The target was a LysR substrate-binding domain-containing protein from Brevibacillus.

Target sequence: MPHGLHNLGGITYKSLWIQPYSIILPEDHPLADQTDLSIAQLAQEPFVMLEREESPQGYDYVLSLCAKHGFSPRIVSQASRTDAVLMIVDAGIGITILSHHLLLYASPSLRFIDIQDEEHQVDIVASWKTANENPSVPLFIQEVETALQRLESRQP

Starting binder sequence: MIVIIARSKDAFEIAKKIVKEVTKKMPVDMAVLVLLDDGKEIEEEIFGPSPSLSKEEEEFKNEVLNLH

Here is the predicted structure of the unmutated complex.
Amino acid sequence: MPHGLHNLGGITYKSLWIQPYSIILPEDHPLADQTDLSIAQLAQEPFVMLEREESPQGYDYVLSLCAKHGFSPRIVSQASRTDAVLMIVDAGIGITILSHHLLLYASPSLRFIDIQDEEHQVDIVASWKTANENPSVPLFIQEVETALQRLESRQP
Amino acid sequence: MIVIIARSKDAFEIAKKIVKEVTKKMPVDMAVLVLLDDGKEIEEEIFGPSPSLSKEEEEFKNEVLNLH
């Protein structure tokens, strides 16, 4: 039986890919080398954010995370694309919090520090009717899952 | 029909590329990829022999989206 298959109300579902949120900052940032970086230490940092309309839950997660640790982020720049946000962070304008998998596309000068928060993870979930016995369904799911797993290795 | 949910824009874009690649290699009935944020559908992409979902397929999609 494949790991992670679940059934609820005649619907089968499986998480195909799970990623934490990461603090993203330049590798030369004073905080980049800390092994136990706490969120509270970000209180005085300038933040670069993806526009809320692009990812409302992700945007609101950052605000809630900072509030939980006693501060509101000072947002100094916003952009409508994740690659633009990363470029602004790479330029030293500020830090951000986005999903870990952007490491695959990010400049090697950026440092990713994962946030240990199992309740707030980025995932891809596939669902289908449990009664659907079409054998192409499990094969399709397997192919998508395999392709997602190949992205975890950086390619030259 | 398969419903795939991504909960961030970047995950949605990655899933879109992967699903498109897989659907070129193997026949599949309908699949719909949804960017879902705080219970709200933000974007969707349909894959399969039809450019749109049937009424039954739309009802199933909505049933899946309501599970979270």

All structures and effects on binding described here were computed, and are presumably reasonable estimates rather than measurements.

The R7K mutation left predicted binding unchanged from the starting design, which served as the reference. In a binder loop, Arg7 had formed a salt bridge with the target's Asp123, whereas lysine joined that residue through a backbone hydrogen bond. The salt bridge thus seemed dispensable.

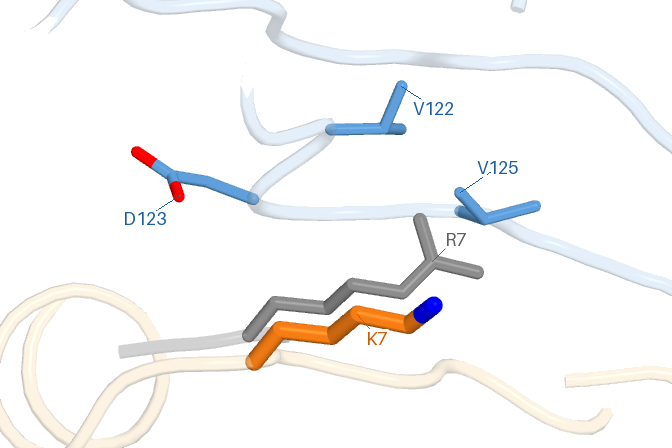
R7K near target Val122, Asp123 and Val125, with the old side chain gray, the new one orange and target residues blue. Each close-up shows one of several predicted models, with close polar atoms joined by dashes; only those that persist from model to model count as bonds in the text.

I5W, in the binder's first strand, was also neutral for predicted binding. Tryptophan kept the backbone hydrogen bond to target Val125, lay against Tyr13 and Val125, and hydrogen-bonded to Ser127. Binder Ala11 and Thr23 lost their contacts, however, which may have offset the gains.

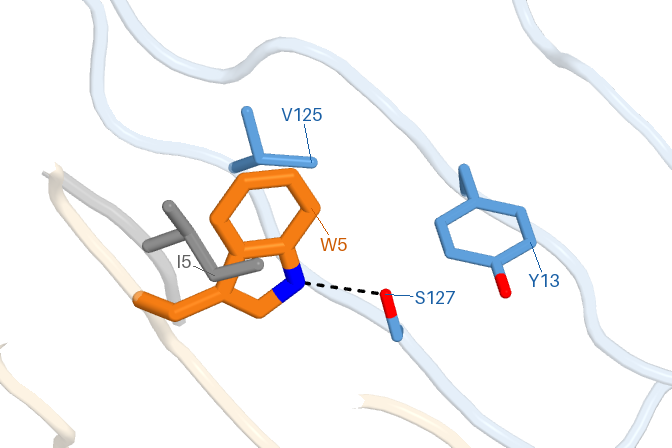
I5W with target Tyr13, Val125 and Ser127.

With I18A, predicted binding was unchanged. Ile18, in the binder's first helix, had rested against the target's Val144, Ala147 and Leu151, while the smaller alanine met Ala147 and Leu148. A large hydrophobic side chain was apparently not required here.

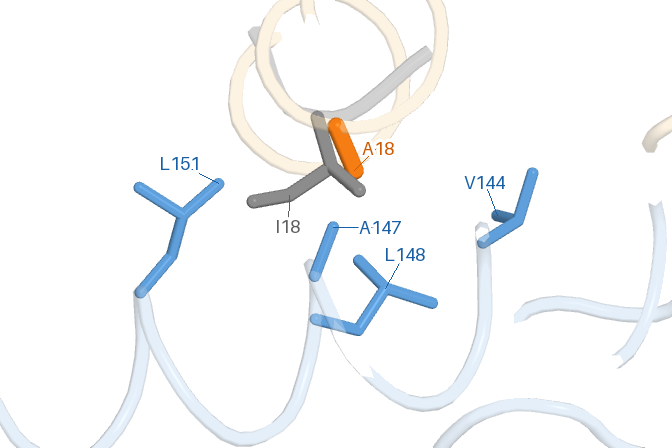
I18A with target Val144, Ala147, Leu148 and Leu151.

I18E likewise made no appreciable difference to predicted binding. Glutamate lay along target Ala147, Leu148 and Leu151 but left Val144. Burying a charge is usually costly, so this tolerance suggested a partly exposed position.

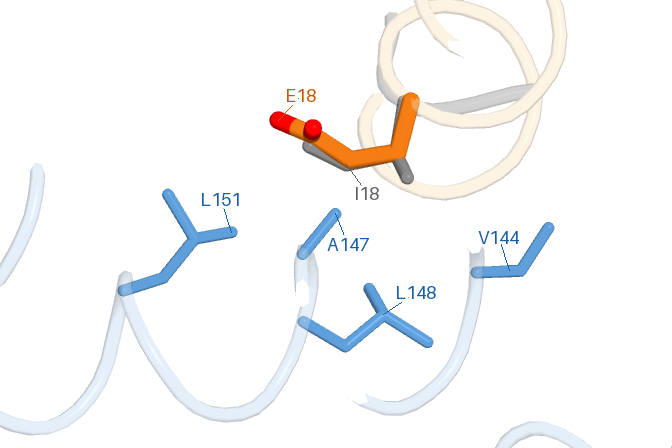
I18E with target Val144, Ala147, Leu148 and Leu151.

Predicted binding held steady with V22K, one helical turn further along. Lysine preserved valine's contacts with target Phe140, Glu143 and Val144 and added a salt bridge to Glu143. Binder Lys25 lost its own bridge to that glutamate, so one ion pair may simply have replaced another.

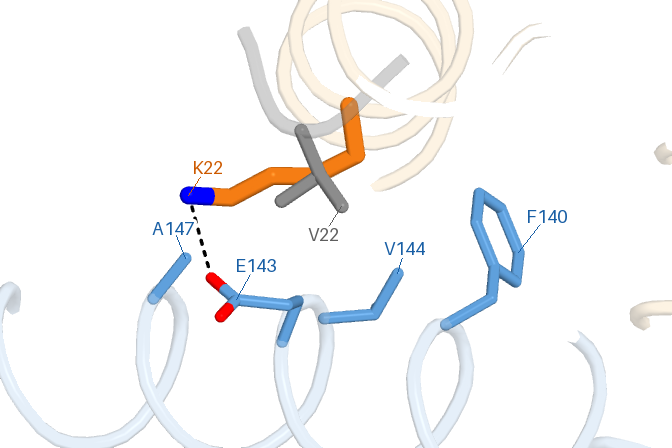
V22K with target Phe140, Glu143, Val144 and Ala147.

D10T neither boosted nor diminished predicted binding. Early in the first helix, Asp10 had hydrogen-bonded to the target's Ser99 and touched Leu102. Threonine met His101 instead, implying that neither original contact was essential.

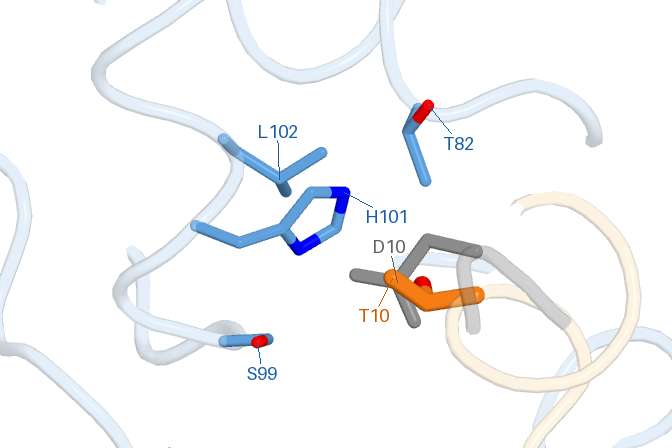
D10T with target Thr82, Ser99, His101 and Leu102.

K25I, at the other end of that helix, left predicted binding about the same. The salt bridge from Lys25 to target Glu143 disappeared, and isoleucine found no lasting partner. Exposed ion pairs often contribute little because water competes for both charges, as may have happened here.

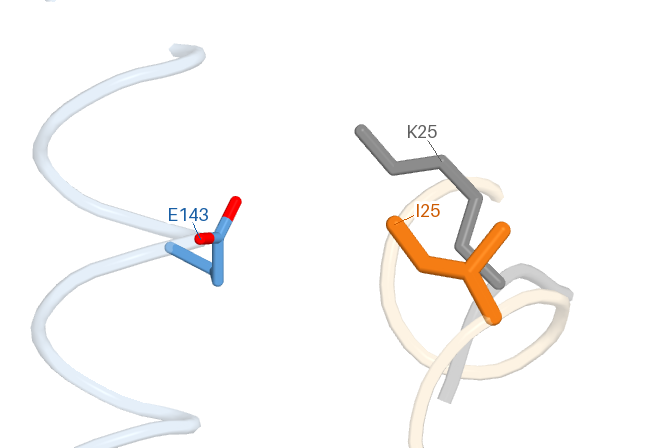
K25I with target Glu143.

For M26D, predicted binding was again unchanged. Met26, in the following loop, had nestled against target Leu139, Phe140 and Glu143. Aspartate gave up these contacts and put a negative charge near Glu143. New contacts from binder Ile4 and Val19 to target Phe140 may have compensated.

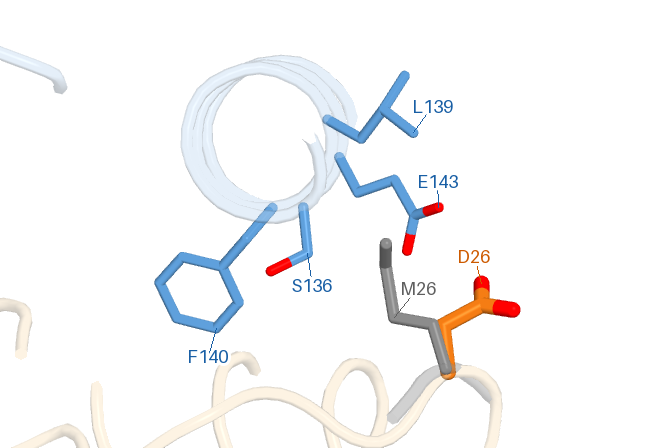
M26D with target Ser136, Leu139, Phe140 and Glu143.

L67M, in the binder's second helix, had no evident effect on predicted binding. Leucine had touched only the target's Ile11, while the flexible methionine also reached Leu8 and Tyr13. This wider coverage apparently added little, and the starting design remained the reference.

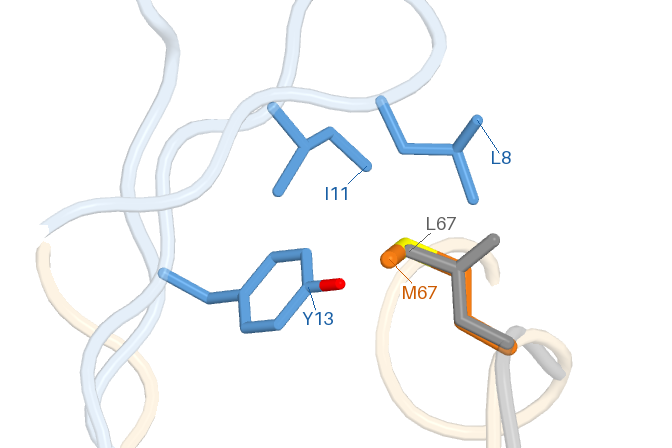
L67M with target Leu8, Ile11 and Tyr13.

D37K was predicted to boost binding and became the reference. In the binder's second strand, Asp37 had contacted target Pro56 and Gln57 and hydrogen-bonded to the Gln57 backbone. Lysine stayed against Pro56 but bonded to the backbones of Glu53 and Glu54. A longer side chain that donates hydrogen bonds plausibly suited this acidic stretch better. Elsewhere, binder Arg7 gained a contact with target Gln57, and binder Asp10 a hydrogen bond to target Thr82.

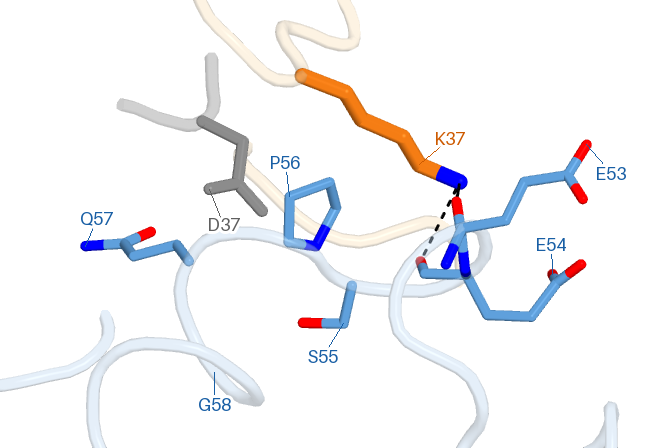
D37K with target Glu53, Glu54, Ser55, Pro56, Gln57 and Gly58.

Introducing M26I into this reference reduced predicted binding. Isoleucine retained methionine's contacts with target Leu139, Phe140 and Glu143 and added Ser136, so the local contacts did not explain the decline. Since aspartate had been tolerated earlier, the branched side chain may have shifted the binder, whose Ile4, Arg7 and Ala15 each lost a contact.

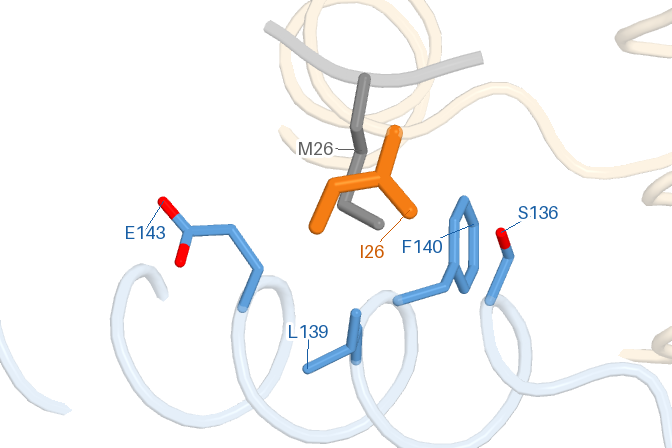
M26I with target Ser136, Leu139, Phe140 and Glu143.

R7F was predicted to diminish binding. Arg7 had lain against target Gln57 in the reference, whereas phenylalanine turned to Asp123 and Val125 and made a backbone hydrogen bond with Asp123. Lysine had made the same bond without penalty, suggesting that a flexible, basic side chain suited this polar site better than an aromatic ring.

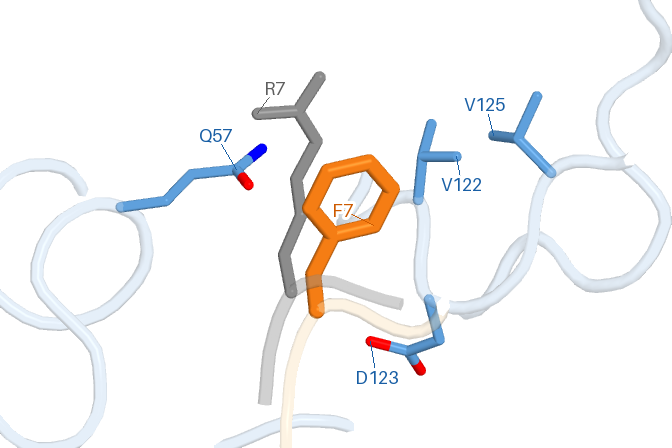
R7F with target Gln57, Val122, Asp123 and Val125.

K37H reduced predicted binding relative to the reference. Histidine touched target Pro56 and Gln57 but lacked lysine's hydrogen bonds to the Glu53 and Glu54 backbones, perhaps because its rigid ring could not reach them. The neighboring binder residue, Asp38, also lost its salt bridge to target Arg52 and its contact with Pro56.

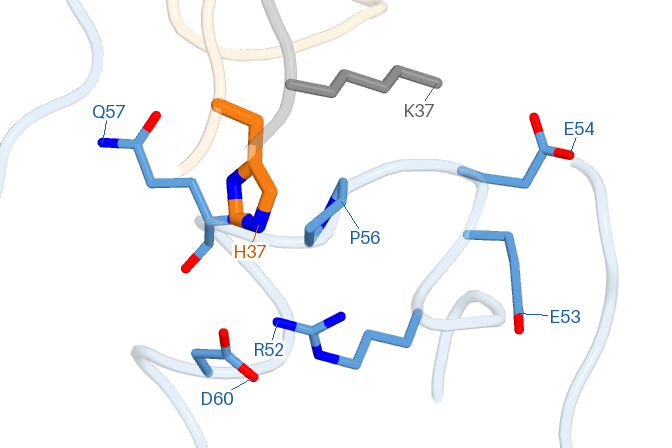
K37H with target Arg52, Glu53, Glu54, Pro56, Gln57 and Asp60.

Predicted binding was unaffected by F60M. Phe60, in the second helix, had covered the target's Ile11, Trp128 and Lys129, and methionine kept the latter two. An aromatic ring therefore seemed unnecessary, and the D37K design stayed the reference.

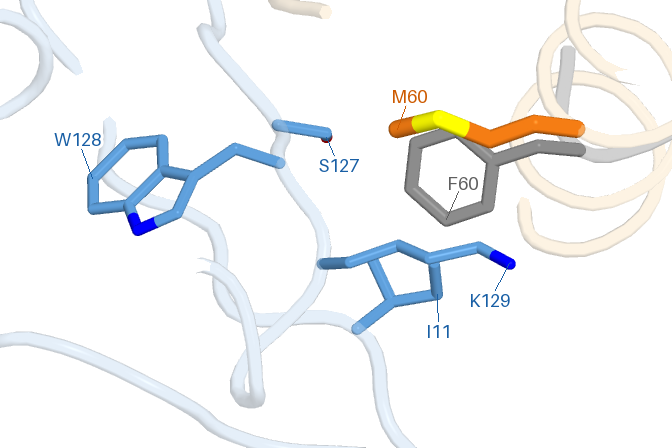
F60M with target Ile11, Ser127, Trp128 and Lys129.

K37Q improved predicted binding and was carried forward. Glutamine lost the hydrogen bond to target Glu53 but kept the one to the Glu54 backbone, along with the Pro56 contact. Meanwhile, binder Ser8 met target Ser55, and binder Lys9 gained a backbone hydrogen bond and closer contact with target Glu54. Positive charge was evidently not needed at position 37. Both glutamine and lysine bonded to the Glu54 backbone, unlike aspartate and histidine, and glutamine may have let the rest of the binder settle more closely.

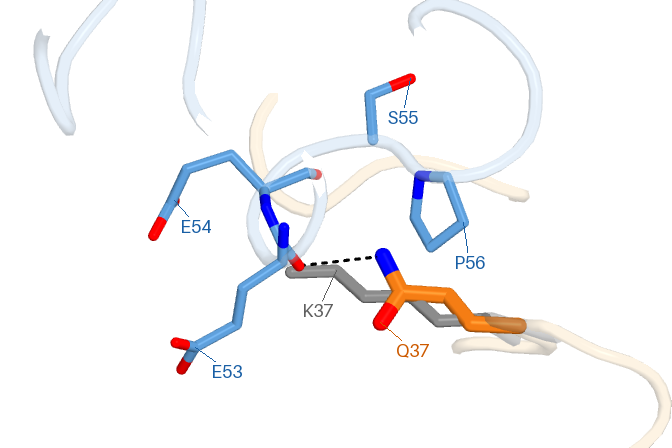
K37Q with target Glu53, Glu54, Ser55 and Pro56.

The conservative mutation I4L was predicted to diminish binding. Both residues touched target Ala126 from the first strand, so the direct contact offered no explanation. Isoleucine's β-branching favors strand geometry, which may have mattered, and binder Ser8 also lost its contact with target Ser55.

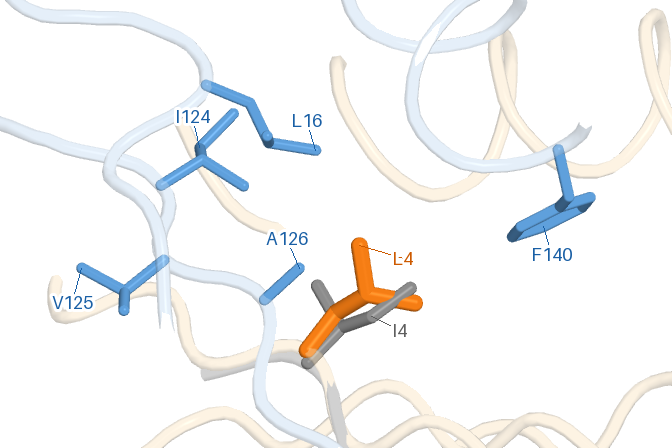
I4L with target Leu16, Ile124, Val125, Ala126 and Phe140.

I2P left predicted binding unchanged. Proline occupied the same hydrophobic patch as isoleucine, formed by target Val137, Phe140 and Ile141. Although proline often disrupts strands, it was probably tolerated because it lay so near the chain's end. The K37Q design remained the reference.

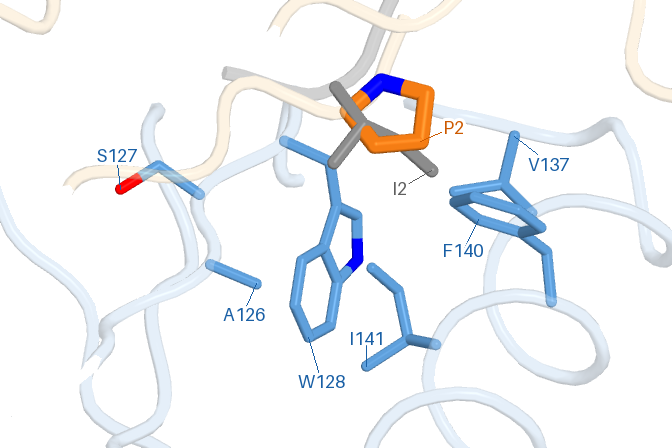
I2P with target Ala126, Ser127, Trp128, Val137, Phe140 and Ile141.

With A11V, predicted binding was improved and the mutation was retained. Ala11, in the first helix, had only grazed target Ile124, whereas valine sat against both Ile124 and Trp17, taking over the Trp17 contact from binder Ile14. Its extra methyl groups probably filled a small hydrophobic gap.

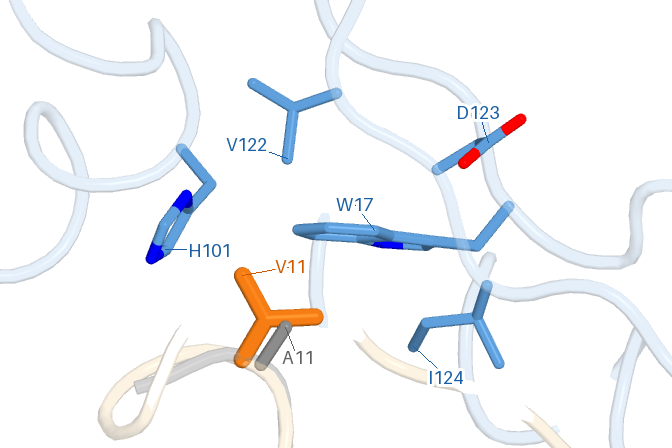
A11V with target Trp17, His101, Val122, Asp123 and Ile124.

This design, carrying A11V and D37Q relative to the start, was the best overall. Its predicted binding was greatly improved over the starting design, and its interface was modelled with confidence.

Final binder sequence: MIVIIARSKDVFEIAKKIVKEVTKKMPVDMAVLVLLQDGKEIEEEIFGPSPSLSKEEEEFKNEVLNLH

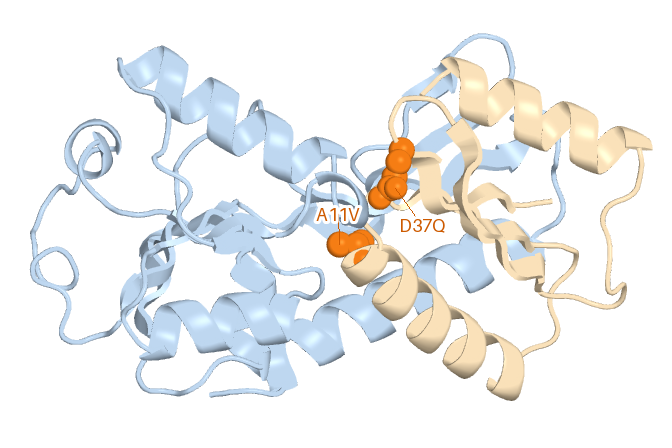
The final complex, with the target pale blue, the binder pale orange and the side chains that differ from the start as orange spheres.

Taken together, the predictions favored a binder whose first strand paired through the backbones of residues 3 and 5 with target Ser127 and Val125, with isoleucine rather than leucine at position 4. Nonpolar binder residues 2, 22, 26 and 28 surrounded target Phe140, and residues 60, 64 and 67 covered target Ile11, although those that were mutated accepted some alternatives. The gains came from valine at position 11, between target Trp17 and Ile124, and from a flexible hydrogen-bond donor at position 37, preferably glutamine, that reached the target's Glu54 backbone beside Pro56. Position 7 was best kept long and basic. The predictions disfavored phenylalanine there, isoleucine at 26, and aspartate or histidine at 37. Extra contacts at positions 5 and 67 and a new salt bridge at 22 brought no predicted benefit.